A protein surface rich in alanine and glycine poses an awkward chemical problem, since it offers a partner few large side chains to grip. The site considered here, on a putative transcriptional regulator from Alphaproteobacteria, was such a surface, formed by helices and their connecting loops. The binder was a nanobody, mutated one residue at a time, with the best design so far serving as the template. All structures and binding outcomes were computer predictions, and none was measured.

Target sequence: MRLIVRLRAHREAAGLTQAALADAVGVSRKTVNTIENGVFVPSTELALRLAAALGARVEDLFALPPD

Starting nanobody: QVQLQESGGGLVQAGGSLTLSCAVSGLISSINSVGWFRQAPGKEREFVAAIKWSDGSTYYTDSVKGRFTISRDNAKNTVFLQMNSLKPEDTAVYYCAAGVRIPLAGTPLFRIRKYWGQGTQVTVSS

The predicted pose of the binder on its target:
Amino acid sequence: MRLIVRLRAHREAAGLTQAALADAVGVSRKTVNTIENGVFVPSTELALRLAAALGARVEDLFALPPD
Amino acid sequence: QVQLQESGGGLVQAGGSLTLSCAVSGLISSINSVGWFRQAPGKEREFVAAIKWSDGSTYYTDSVKGRFTISRDNAKNTVFLQMNSLKPEDTAVYYCAAGVRIPLAGTPLFRIRKYWGQGTQVTVSS
Repeated sequence: MRLIVRLRAHREAAGLTQAALADAVGVSRKTVNTIENGVFVPSTELALRLAAALGARVEDLFALPPD
Repeated sequence: QVQLQESGGGLVQAGGSLTLSCAVSGLISSINSVGWFRQAPGKEREFVAAIKWSDGSTYYTDSVKGRFTISRDNAKNTVFLQMNSLKPEDTAVYYCAAGVRIPLAGTPLFRIRKYWGQGTQVTVSS
């Protein structure tokens, strides 16, 4: 089962670079990049922090495929 | 406090073009980005395009790249969305949104607070 990741779209909507979003939630830029590219699945806590930082819901950023 | 007013929506044939405008007022200096989201009936609101206030960098969702262009007139504090090659799937209420960076006291961390316009209807007929 693959995670659908929409983090890049919401980060870009906020006008933030990967580095700026990383600063907002206290992680490395590489961590943001690997989440956006589907290489790394964030913890629940990090997903919640990303959603709060972007003014979004977690399900706006991350979803499971319909089935 | 930031206020946003959209205009330019309407009915257009598939393949046609439309330009949306968003007039921005209030505390302009606090804005980090201005952009557009859209919401079709029965669907969640989705990101379309944004422009970073400080340097004019632009961002687009994949489905509109090459068809939509976001731009800004600094003298009038107005953001435009030029929509070309419109498809029925582009039918939605389009919302202008501004993101304001809010620092978290005592830390280098911050959050984005969004301000929203009223929305303008775009309908693309086949």

Residues were numbered sequentially along each chain, without an antibody numbering scheme. At the outset, the nanobody could not be placed on the target with confidence.

The predicted verdict on Leu109Trp, in the binder's CDR3 loop, was reduced binding. The placement was uncertain with either leucine or the bulkier indole, so no contact could account for the decline.

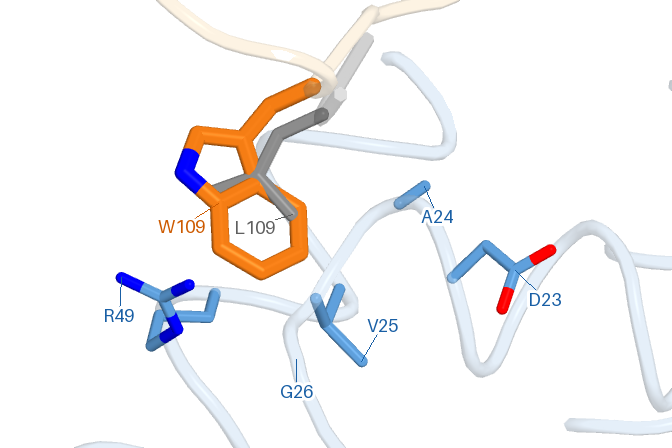
Leu109Trp is shown with target Asp23, Ala24, Val25, Gly26 and Arg49, with the old side chain gray, the new one orange and target residues blue. Dashes in these pictures mark polar contacts in a single prediction; the text follows the consensus of the predictions, so the two can differ.

The binder was next changed by Asn32Met, in CDR1, and what followed was a predicted impairment. Exchanging a short amide for a flexible, nonpolar chain left the complex unresolved, and the starting sequence remained the template.

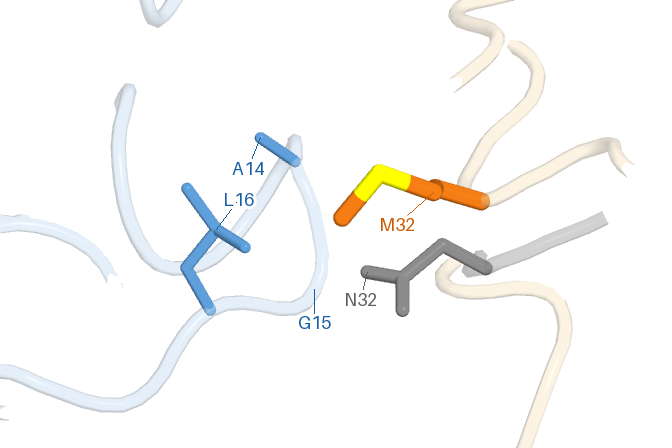
Asn32Met is shown with target Ala14, Gly15 and Leu16.

Compared with the template, Asn32Gln produced tighter predicted binding. A defined pose emerged, in which glutamine hydrogen-bonded to the backbone of target Gly15 and rested against Leu16. Its extra methylene probably brought the amide within reach of that loop, where methionine could have offered length but no comparable bond. This design became the template.

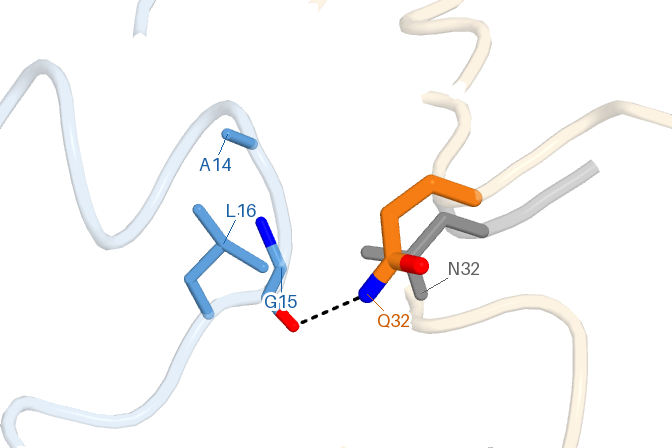
Asn32Gln is shown with target Ala14, Gly15 and Leu16.

For Lys114Ile, in CDR3, the computed verdict was greatly reduced binding. Lysine had hydrogen-bonded to target His10 and to the backbone of Leu54. The isoleucine side chain could donate no such bonds, which may explain why the pose became uncertain again.

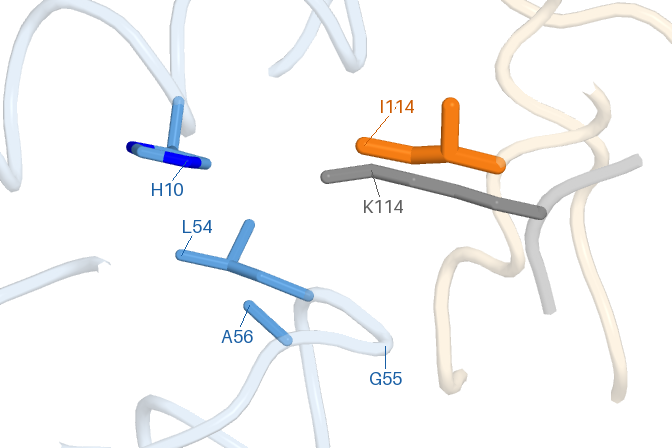
Lys114Ile is shown with target His10, Leu54, Gly55 and Ala56.

When the binder was changed by Gln32Ser, a severe impairment was predicted. Glutamine's contacts with target Gly15 and Leu16 disappeared along with any reliable placement. Serine, like asparagine, was polar but presumably too short.

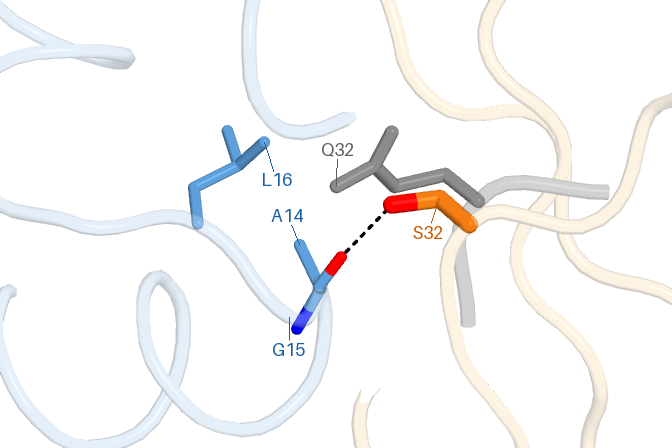
Gln32Ser is shown with target Ala14, Gly15 and Leu16.

Ser33Ala, also in CDR1, gave predicted binding equivalent to the template's. Serine had hydrogen-bonded to the backbone of target Ala13 and Ala14, whereas alanine kept only the packing against Ala14. The hydroxyl apparently added little net benefit, although the template retained it.

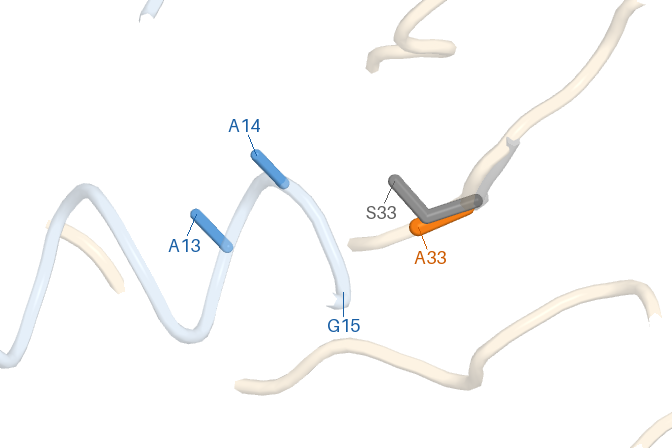
Ser33Ala is shown with target Ala13, Ala14 and Gly15.

The verdict on Thr107Arg, in CDR3, was greatly improved binding in the model. Threonine had made no persistent contact, but arginine hydrogen-bonded to the backbone of target Asp23 and lay against Val25, Gly26 and Arg49. Nearby, binder Pro108 gained packing against target Ala52 and Ala53, and binder Leu109 against Asp23. In exchange, binder Arg111 lost its packing against Ala53, and binder Ile112 its backbone bond to Gly55. The gain may therefore have reflected a reseating of the whole loop. This mutation was carried forward.

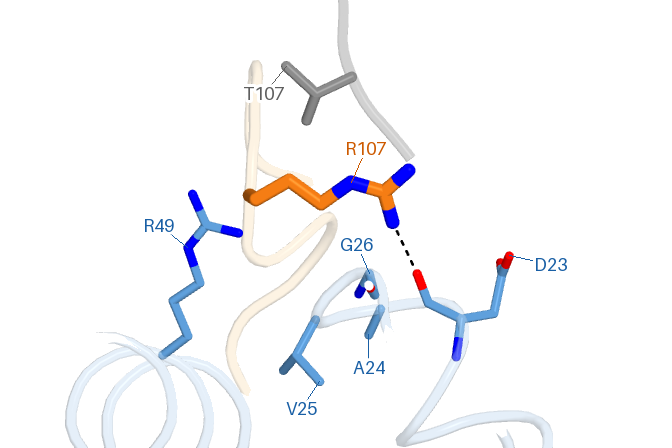
Thr107Arg is shown with target Asp23, Ala24, Val25, Gly26 and Arg49, with the old binder laid onto the new pose.

The binder was then changed by Ile112Phe, in CDR3, and a large predicted impairment followed. Both residues touched target Ala14 and Leu54 and bonded backbone to backbone with Ala53, and binder Phe110 even gained contact with Ala53. The contacts did not explain the loss, though the ring may have fitted the space poorly.

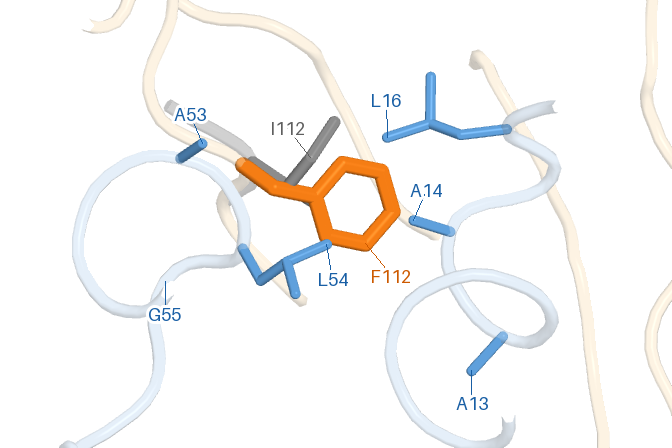
Ile112Phe is shown with target Ala13, Ala14, Leu16, Ala53, Leu54 and Gly55.

Relative to the template, the CDR3 mutation Arg111Trp produced equivalent predicted binding and was not adopted. Each side chain merely grazed target Ala52, Ala53 and Gly55, suggesting that neither a long cation nor a large ring contributed much there.

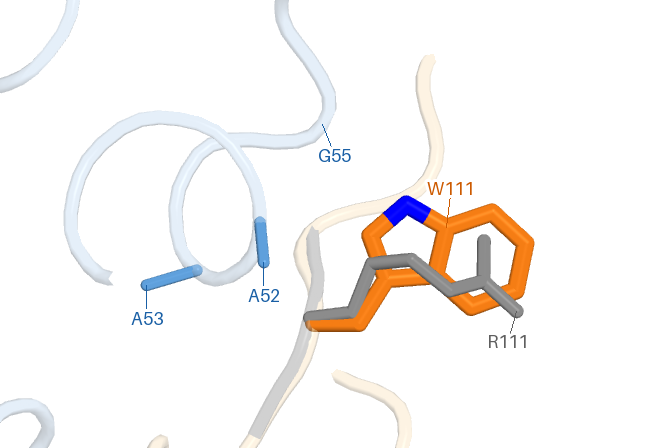
Arg111Trp is shown with target Ala52, Ala53 and Gly55.

The predicted verdict on Phe110Lys, in CDR3, was sharply reduced binding. Phenylalanine had covered target Leu16 and Ala24, a nonpolar patch ill suited to a charge, and lysine found no lasting contact. Although binder Ile112 gained packing against Ala53, binder Arg107 lost its hold on target Asp23, Val25 and Gly26. The ring thus seemed to support the neighboring part of the loop as well.

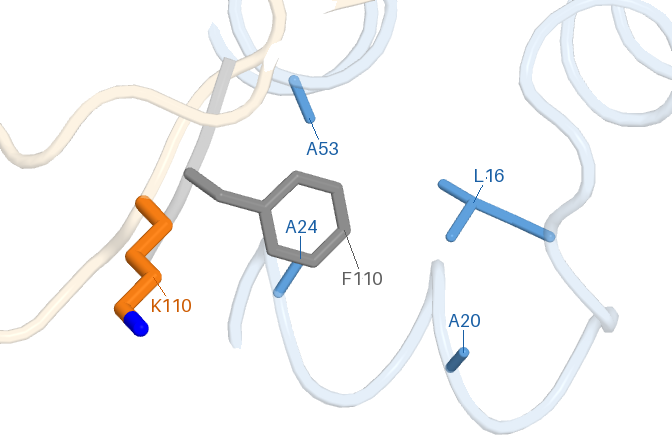
Phe110Lys is shown with target Leu16, Ala20, Ala24 and Ala53.

Changing the binder by Arg111Thr led to a predicted enhancement. Where arginine had only brushed the surface, threonine hydrogen-bonded to the backbone of target Ala52. A short side chain bearing a hydroxyl probably suited this helix end better than arginine or tryptophan had. The design became the new template.

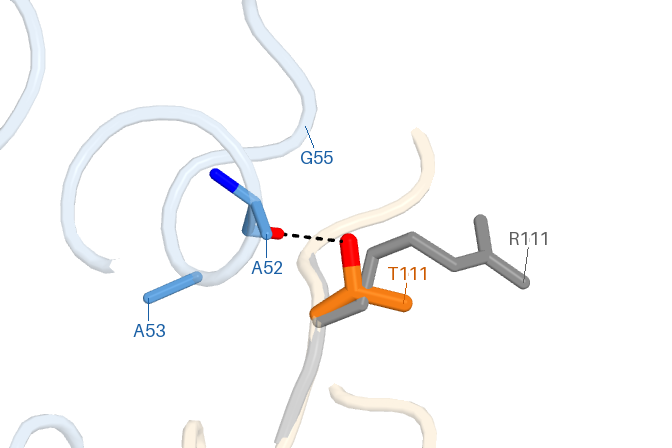
Arg111Thr is shown with target Ala52, Ala53 and Gly55.

Against this template, Ile112Met produced looser predicted binding. Packing against target Ala14 and Leu54 persisted, as did the backbone bond to Ala53, so the contacts again gave no explanation. Together with the phenylalanine result, this suggested a preference for isoleucine's compact, branched shape.

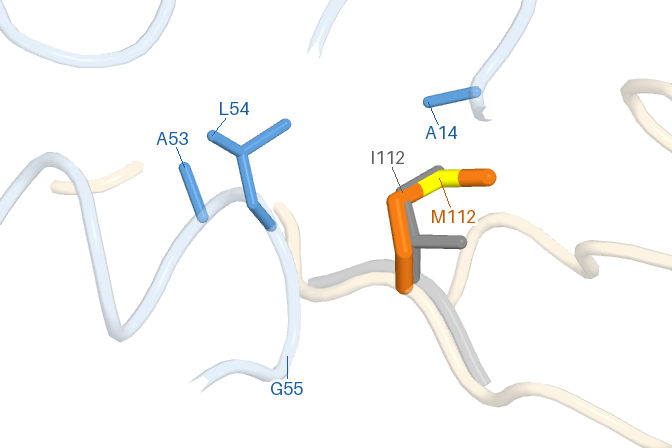
Ile112Met is shown with target Ala14, Ala53, Leu54 and Gly55.

For Arg107Ile, the computed verdict was essentially unchanged binding. Isoleucine gave up the bond to target Asp23 and the contact with Gly26, but still leaned on Val25 and Arg49. That shared packing, which threonine had lacked, probably mattered more than charge. Arginine stayed in the template.

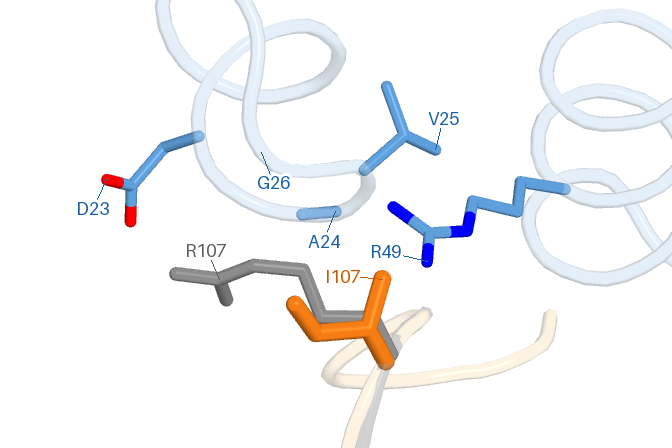
Arg107Ile is shown with target Asp23, Ala24, Val25, Gly26 and Arg49.

The binder was changed in CDR2 by Tyr59Gly, with a severe impairment predicted. Tyrosine had lain across target Glu12 and Gly15, whereas glycine scarcely reached Glu12. Binder Phe47, in the framework, also lost contact with Glu12, so removing the ring appeared to loosen its surroundings.

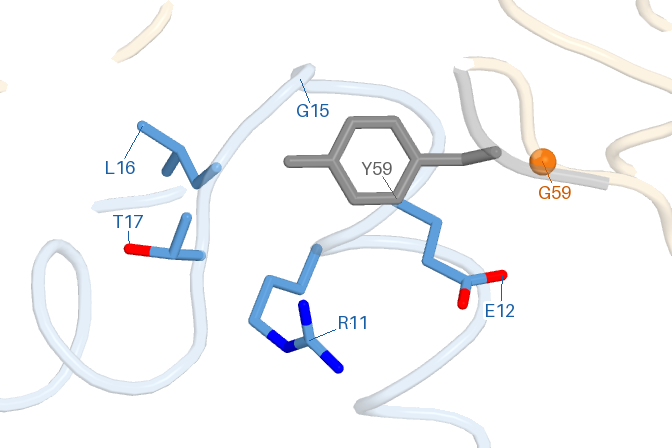
Tyr59Gly is shown with target Arg11, Glu12, Gly15, Leu16 and Thr17.

Tyr59Asp, set against the template, produced far looser predicted binding. The pose shifted, and in place of tyrosine's packing, aspartate formed salt bridges with target Arg11 and Arg29, touched Thr17 and hydrogen-bonded to the backbone of Gln18. Meanwhile, binder Gln32 and Ser33 lost their bonds to the target backbone from Ala13 to Gly15. The new charge pairs evidently did not compensate for the lost ring and displaced CDR1.

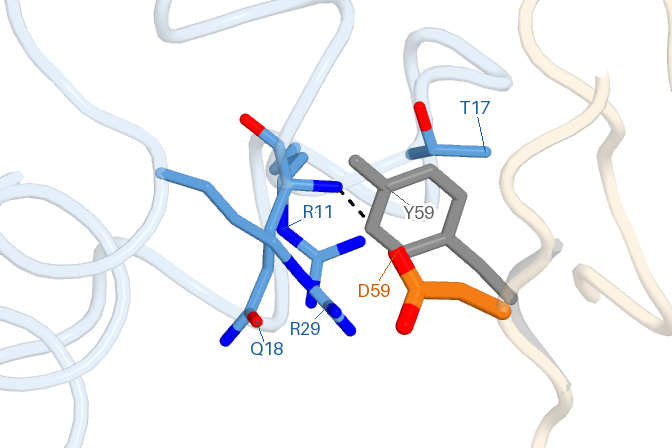
Tyr59Asp is shown with target Arg11, Thr17, Gln18 and Arg29, with the old binder laid onto the new pose.

The verdict on Tyr59Leu was greatly reduced binding in the model. Leucine kept the contact with target Glu12 but not that with Gly15, implying that nonpolar character alone was insufficient.

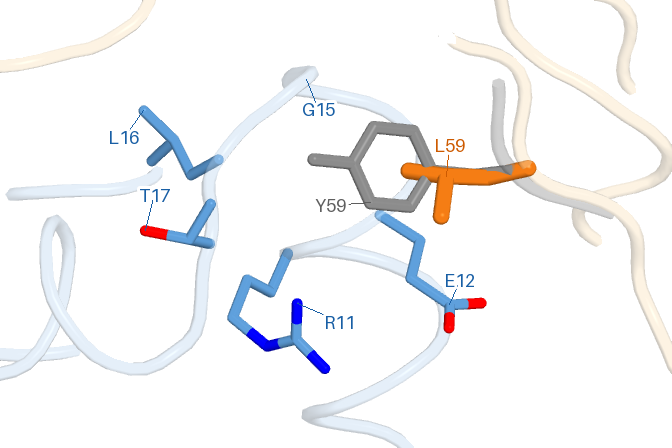
Tyr59Leu is shown with target Arg11, Glu12, Gly15, Leu16 and Thr17.

When the binder was changed by Tyr59Phe, no net effect was predicted, and tyrosine was kept. Phenylalanine covered target Glu12 and Gly15 just as tyrosine had. The important feature at this position was therefore probably the flat ring, which could lie close to a glycine backbone, and the hydroxyl seemed dispensable.

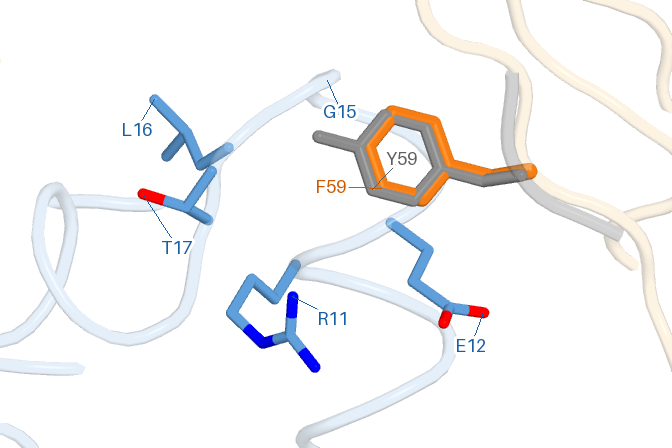
Tyr59Phe is shown with target Arg11, Glu12, Gly15, Leu16 and Thr17.

Compared with the template, Lys52Ile in CDR2 produced much looser predicted binding. Isoleucine pressed against target Gly15, which lysine had only skimmed, but binder Ser33 lost its packing against Ala14, and binder Ala50 against Ala13. The branched side chain may have propped these small neighbors away from the helix.

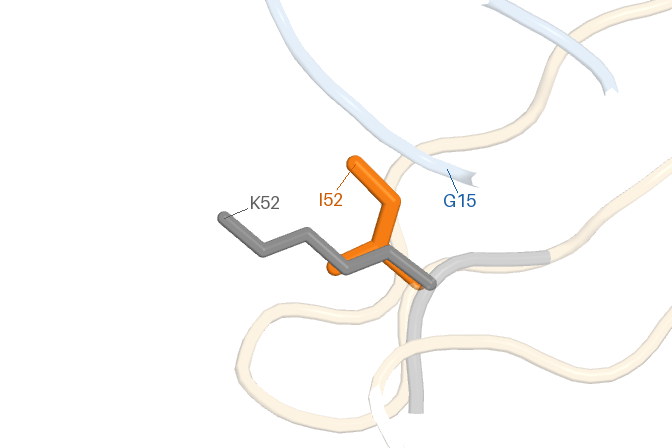
Lys52Ile is shown with target Gly15.

The best design overall carried Asn32Gln, Thr107Arg and Arg111Thr. It had a confidently modelled interface and was predicted to bind far better than the starting nanobody.

Final nanobody: QVQLQESGGGLVQAGGSLTLSCAVSGLISSIQSVGWFRQAPGKEREFVAAIKWSDGSTYYTDSVKGRFTISRDNAKNTVFLQMNSLKPEDTAVYYCAAGVRIPLAGRPLFTIRKYWGQGTQVTVSS

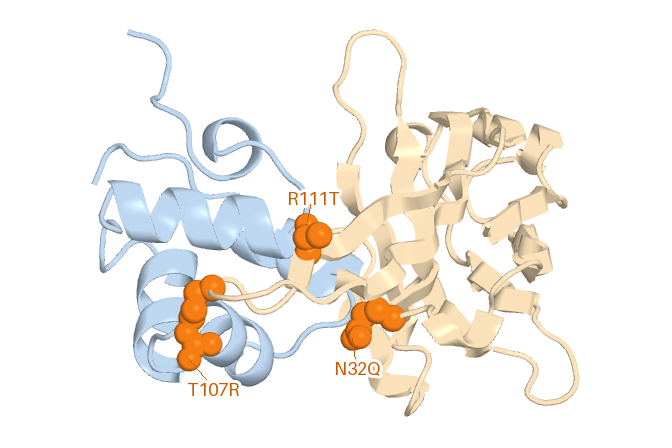
The final complex is shown with the target pale blue, the binder pale orange and the side chains that differ from the start as orange spheres.

Taken together, the predictions favored a binder that packed closely against this target's small residues and hydrogen-bonded to its backbone. Around target Ala13 to Gly15, they called for a long amide at binder position 32, a small residue at 33 and an aromatic ring at 59. Binder Phe37, Phe47 and Ala50 also met target Ala13, but were never varied.

In CDR3, the predictions favored arginine or isoleucine at 107 against target Val25 and Arg49, phenylalanine at 110 over Leu16 and Ala24, threonine at 111 for the Ala52 backbone, and isoleucine at 112 against Ala14 and Leu54. Binder Pro108 and Leu109 added packing, and the main chains of Leu109 and Ile112 bonded to those of target Ala24 and Ala53, respectively. Lysine was preferred to isoleucine at binder positions 52 and 114, although neither lysine was a firm contact in the final complex.

The changes to avoid were shortening the side chain at binder position 32 or removing its amide, losing the ring at 59, placing lysine at 110, and exchanging isoleucine at 112 for a bulkier or more flexible residue. New contacts, even salt bridges, were not favored when they came at the expense of the existing close fit.